Side-chain substitutions in a minibinder against a DinB-like domain-containing protein

The target is a DinB-like domain-containing protein, possibly represented here by a single domain. Its site is a mostly helical surface with adjoining loops, and the 78-residue binder meets it mainly through two helices and an N-terminal loop.

Target sequence: MTIATETRPSPLTSYFLFQYDLAHEMVLQLAEDFDDETARVAPAPHKPLVWFLGHLTCATDYFSTLHQGTESLVTEEFSLFFAGNDNQDWSLSPSLDEMVATYKLVHARMRDFVETLTDADLDRESPLEPVGDDRLKNLGQALSIIQMHDAYHCGQIGTLRVALGKHVPF

Starting binder: MEFKIDPEKIREMRLLLAEHSGEYLVAALVSQVFMFYSAFTGKEVTQEEAIKIVDDLKEKSDSDEELAENAFNYLFGL

All structures and effects described here are computed from models of the interface, not measured. Each variant is made from and compared with the template, the best design up to that point.

1. Binding of the Glu2Asn variant is predicted to be on par with that of the template, which is retained. Binder position 2, in the N-terminal loop, only grazes target Gln29, and Asn adds a marginal contact with Pro169. The negative charge appears dispensable.

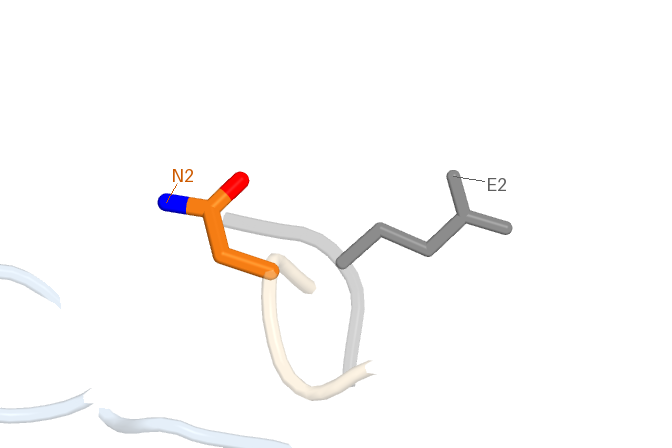
Glu2Asn, with no target residue near enough to draw; close-ups show old side chains in gray, new ones in orange and target residues in blue. Dashes in these pictures mark polar contacts in a single prediction; the text goes by what most predictions agree on, which may be fewer bonds.

2. Predicted engagement of the target falls sharply with Lys9Trp/Tyr24His/Ser38Thr, and the variant is dropped. In the template, Lys9 lies against target Phe18, Tyr24 against Leu12, Phe16 and Gly140, and Ser38 hydrogen-bonds to the Gly155 backbone. The variant cannot be placed reliably, so the loss cannot be traced to one substitution.

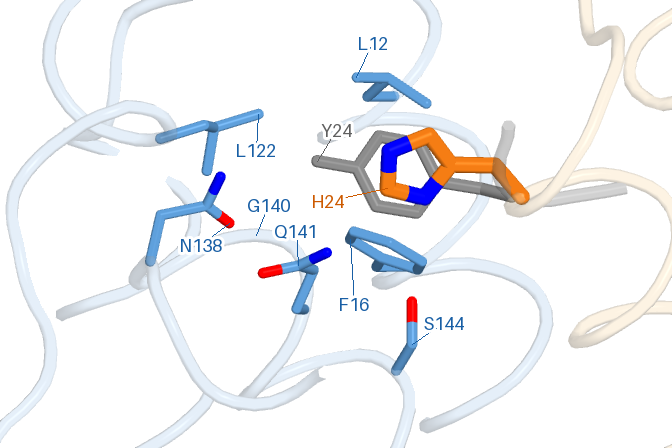
Tyr24His with target Leu12, Phe16, Leu122 and Gly140 among its neighbors.

3. Phe3Thr/Leu16Asn/Phe34Gln is expected to bind far more weakly and is discarded. Binder Phe3 originally covers target Leu22, Met26, Gln29 and Phe170, Leu16 meets Pro11, and Phe34 meets Ala151 and Tyr152. No dependable complex emerges, plausibly because polar side chains replace hydrophobic ones at all these sites.

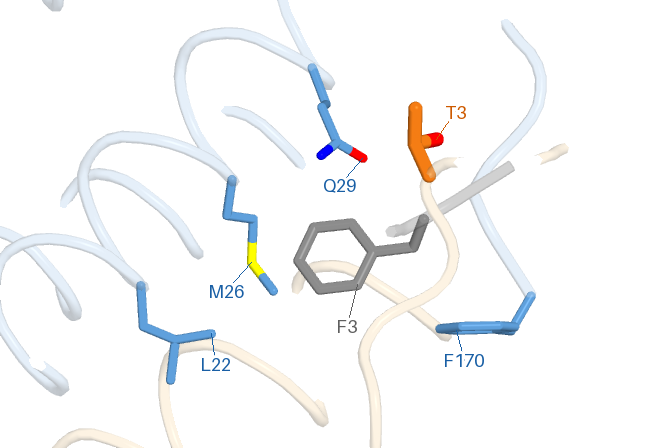
Phe3Thr, laid onto the earlier design's pose, near target Leu22, Met26, Gln29 and Phe170.

4. For Ser38Gly, the computed change in binding is negligible, and the template stands. This helix 2 position gives up its hydrogen bond to target Gly155 and only brushes Gly155, Gly158 and Thr159. That bond therefore seems to contribute little.

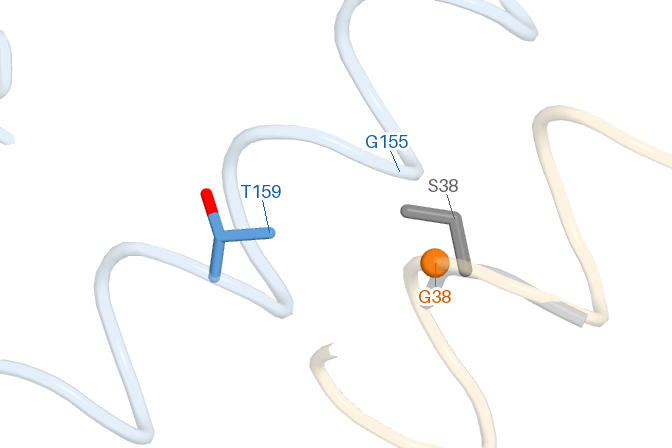
Ser38Gly beside target Gly155 and Thr159.

5. The Ala39Ile variant has stronger predicted binding and becomes the template. In helix 2, Ala39 contacts target Cys154, whereas Ile reaches Met26, Leu30 and Pro169. The larger side chain probably fills this hydrophobic patch better, even though binder Phe40 loses Met26 and Pro169.

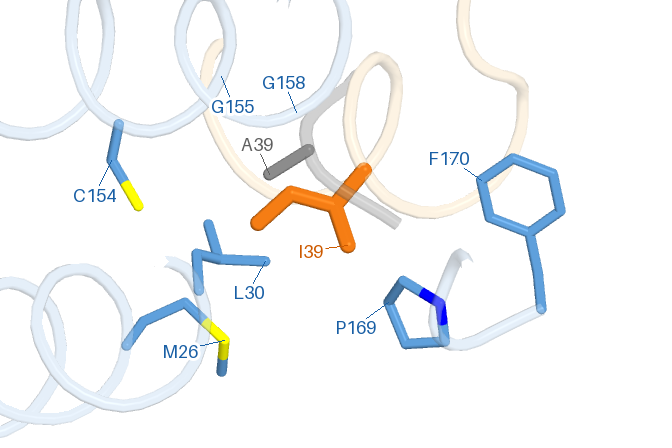
Ala39Ile among target residues including Met26, Leu30, Cys154 and Pro169.

6. Modelled engagement drops steeply with Ile5Leu/Ala28Met/Thr41Leu, which is not kept. Before substitution, binder Ile5 rests on target Leu22, Ala28 sits against Tyr15, and Thr41 has no stable contact. The variant's placement is uncertain; crowding by Met28 is one possible cause, but it is not isolated.

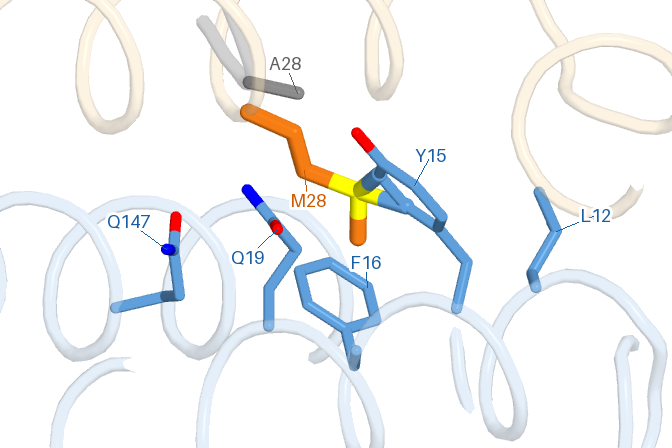
Ala28Met near target Leu12, Tyr15, Phe16, Gln19 and Gln147.

7. Glu2Lys/Phe3Leu/Arg14Leu is predicted to bind far more strongly and is adopted as the template. Binder Phe3, by now contacting only target Met26, gives way to a Leu that contacts Met26, Gln29, Leu30 and Pro169. Position 2 still skims Gln29, position 14 makes no lasting contact, and binder Tyr24 gains Leu122. A better fit of Leu3 next to Ile39 is a reasonable inference, although the substitutions are not tested separately.

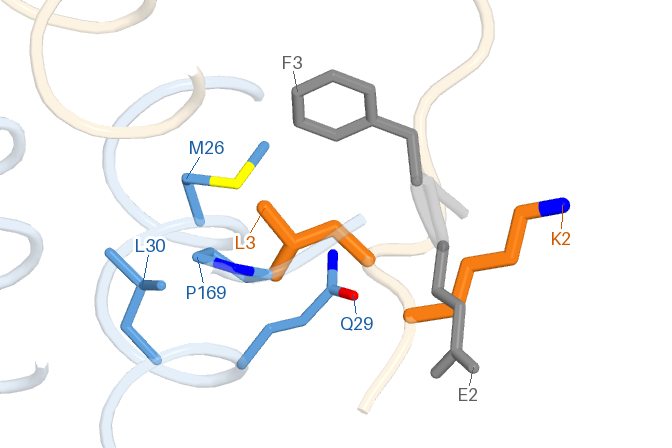
Phe3Leu and Glu2Lys with target Met26, Gln29, Leu30 and Pro169.

8. Met1Ser produces no appreciable change in computed binding and is not carried forward. The binder's terminal Met lies on target Gln29 and Leu30, while Ser only grazes Pro169. These terminal contacts appear expendable.

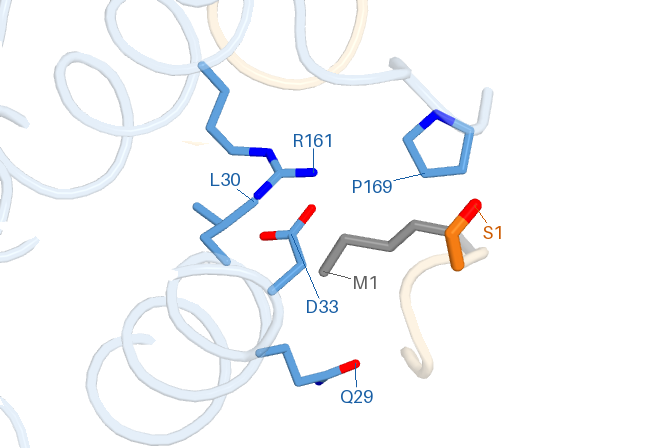
Met1Ser near target Gln29, Leu30, Asp33, Arg161 and Pro169.

9. Predicted binding of Lys2Tyr/Lys4Asp/Phe34Tyr matches that of the template, which remains. Position 2 stays marginal, position 4 keeps its backbone hydrogen bond to target Gln29, and Tyr34 preserves the contacts of Phe with Met148, Ala151 and Tyr152. A new hydrogen bond from binder Glu44 to target Gln156 brings no net benefit.

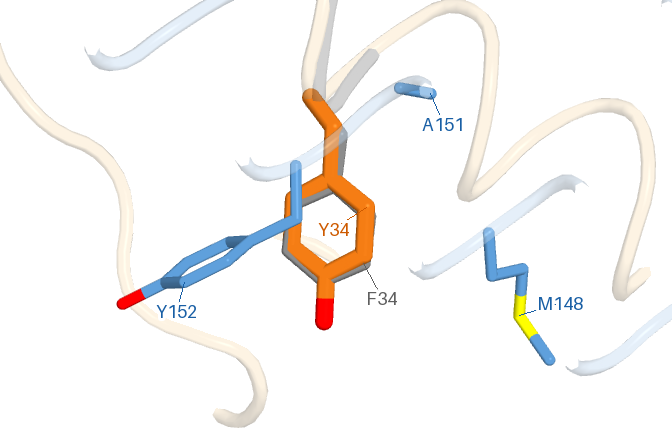
Phe34Tyr against target Met148, Ala151 and Tyr152.

10. Engagement is predicted to weaken with Gln32Ile, so the template is unchanged. Gln32, in helix 2, hydrogen-bonds to target Tyr15 and Gln19, whereas Ile cannot and makes only glancing contact with Gln19 and Leu22. This part of the site probably needs a polar partner.

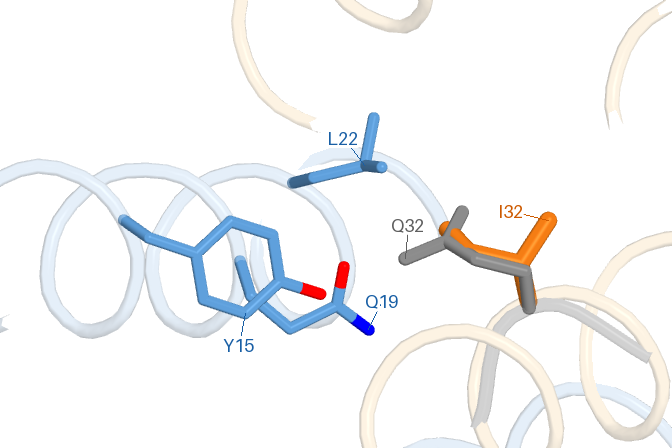
Gln32Ile facing target Tyr15, Gln19 and Leu22.

11. Ile10Val/Ala28Leu/Gly42Ala binds far more weakly in the model and is set aside. Val10 keeps target Phe18 but loses Leu22, Leu28 adds Phe16 to its Tyr15 contact, and Ala42 settles against Val162. Elsewhere, binder Leu17 loses Leu12 and Tyr24 trades Leu122 for Gln141. The contacts do not explain so large a loss, though enlarging Ala28 also accompanies the decline in variant 6.

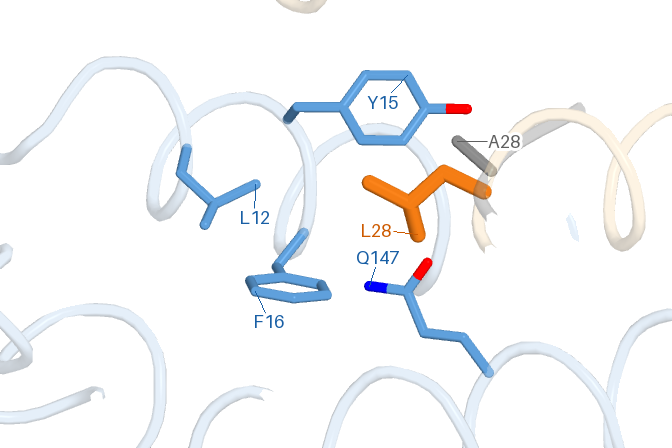
Ala28Leu near target Leu12, Tyr15, Phe16 and Gln147.

12. The predicted effect of Ile10Val/Leu14Tyr/Ile39Ala is a decrease in binding, and the template is kept. Val10 again loses target Leu22, and position 14 still has no stable contact. Ala39 gives up Leu30 and only skims Met26, Val168 and Pro169. Undoing the substitution of variant 5 is the likeliest cause, although the others may contribute.

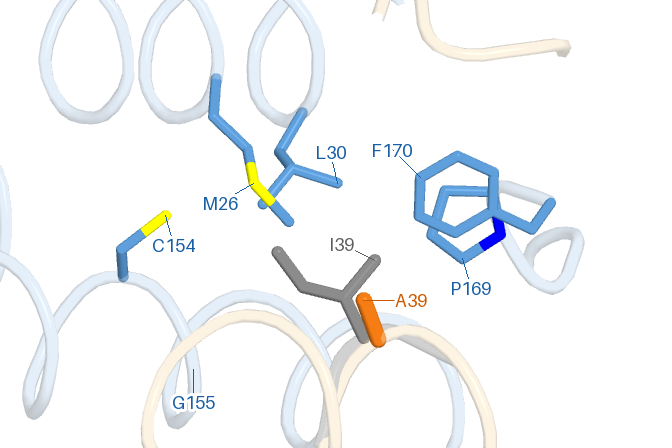
Ile39Ala with target residues including Met26, Leu30 and Pro169.

13. The Asp62Glu variant is level with the template in predicted binding and does not replace it. Neither side chain in this binder loop makes a steady target contact, and the charge is conserved.

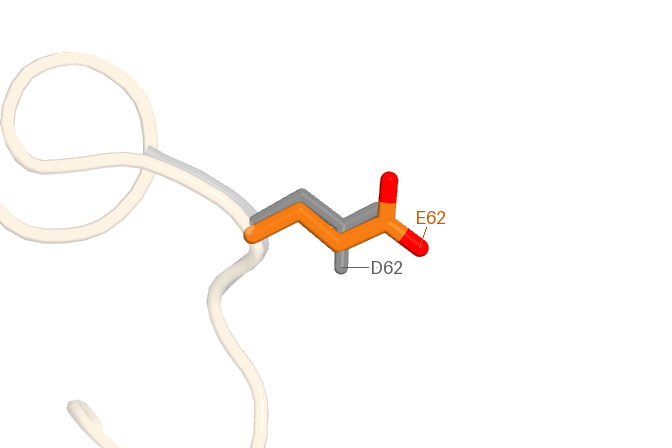
Asp62Glu, with no target residue within drawing distance.

14. Computed engagement declines with Ile39Lys, which is not adopted. Lys contacts target Phe170 in place of Met26 and Leu30, and binder Leu3 loses Gln29 and Pro169. Together with the Ala variants, this suggests that position 39 needs both bulk and hydrophobicity.

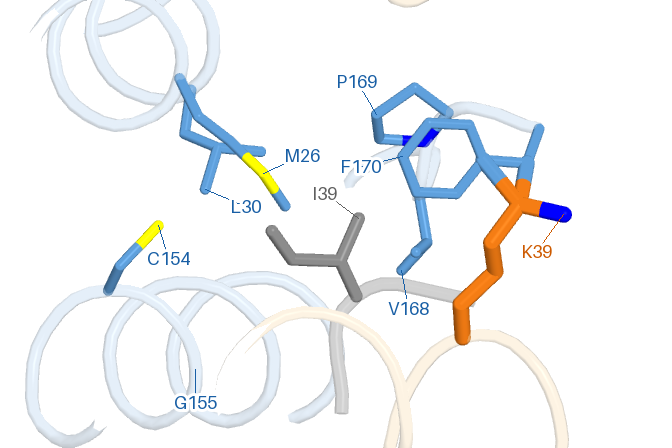
Ile39Lys among target residues including Met26, Leu30 and Phe170.

15. Met13Gln is expected to bind about as well as the template, which stays. In helix 1, Met13 spans target Ser14, Tyr15 and Phe18, while Gln retains only Phe18. The wider contact apparently adds little.

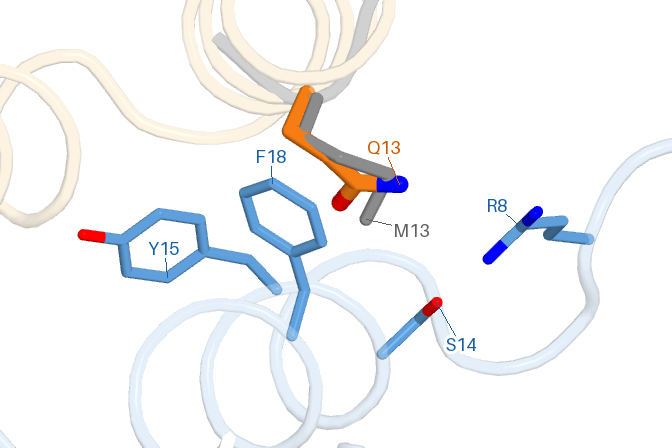
Met13Gln near target Arg8, Ser14, Tyr15 and Phe18.

16. Ser31Ala leaves predicted binding essentially unchanged and is not carried forward. Both side chains sit against target Met148, and Ala also meets Gln147. The hydroxyl at this helix 2 position seems unnecessary.

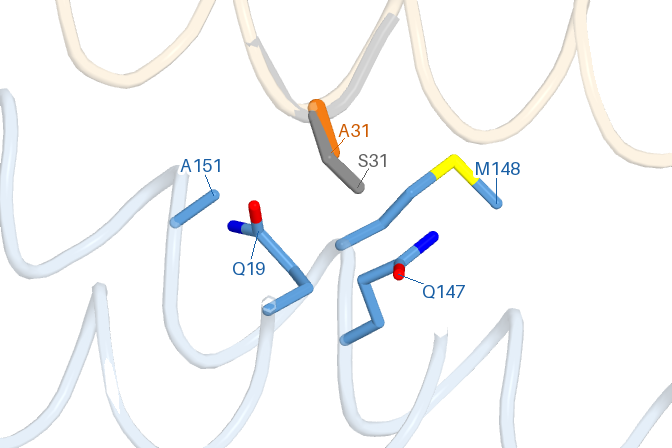
Ser31Ala with target Gln19, Gln147, Met148 and Ala151.

17. Modelled binding of Lys4Asp is comparable to that of the template, which is retained. The hydrogen bond to target Gln29 persists, although binder Met1 and Leu3 lose contact with that residue. Because the bond uses the backbone, it plausibly tolerates the charge reversal, as in variant 9.

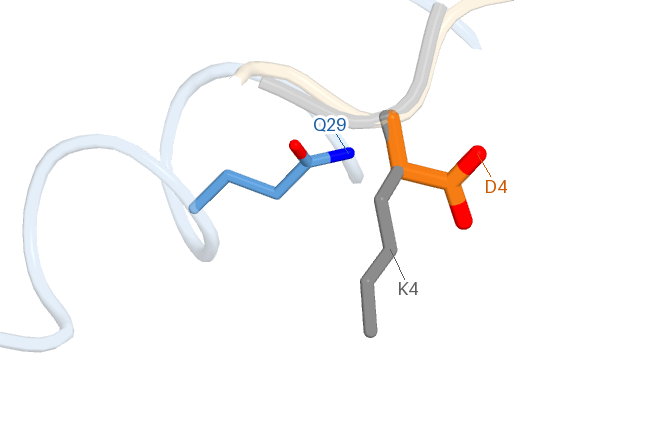
Lys4Asp beside target Gln29.

18. Predicted engagement holds steady with Ile10Leu, and the template stands. Like Val, Leu at this helix 1 position keeps target Phe18 and loses Leu22. Loss of that contact alone is thus unlikely to account for variants 11 and 12.

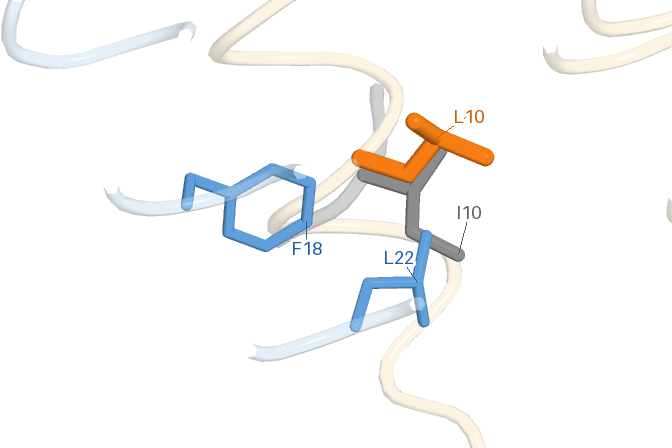
Ile10Leu near target Phe18 and Leu22.

The best design overall is variant 7, which carries Glu2Lys/Phe3Leu/Arg14Leu/Ala39Ile. Its interface is modelled with confidence, and its predicted binding is far stronger than that of the starting binder.

Final binder: MKLKIDPEKIREMLLLLAEHSGEYLVAALVSQVFMFYSIFTGKEVTQEEAIKIVDDLKEKSDSDEELAENAFNYLFGL

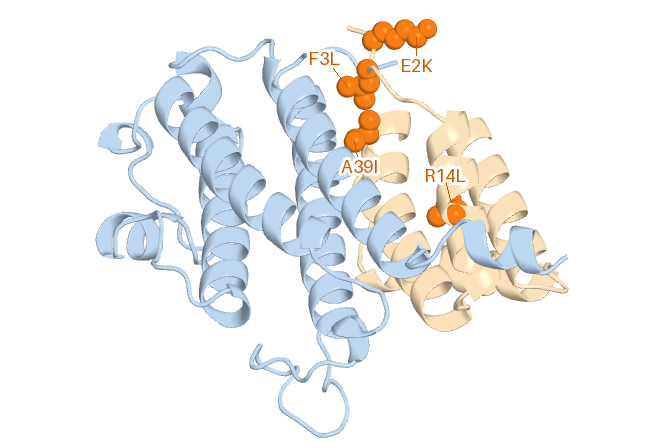
The whole final complex, with the target in pale blue, the binder in pale orange and side chains that differ from the start as orange spheres.

The predictions favor aliphatic side chains against the patch formed by target Met26, Leu30 and Pro169. At binder position 39, Ile outperforms both small Ala and charged Lys; Leu at position 3 is supported only in combination. They also favor a hydrogen-bonding side chain at position 32, where Gln pairs with target Tyr15 and Gln19.

Much of the remaining modelled interface is nonpolar or aromatic. Binder Tyr24 covers target Leu12 and Phe16, and Phe34, for which Tyr appears acceptable, covers Met148, Ala151 and Tyr152. Met35 and Phe36, which are never varied, lie against Leu22 and Met26, while helix 1 lines Pro11, Tyr15 and Phe18. Binder positions 1, 2, 4, 13, 31 and 62 tolerate the changes made there, as do position 10 with Leu and position 38 with Gly.

The predictions most clearly disfavor shrinking or charging position 39 and replacing Gln32 with a hydrophobic residue. More tentatively, because the evidence comes from combined substitutions, they argue against enlarging Ala28 or making positions 3, 16 and 34 polar together.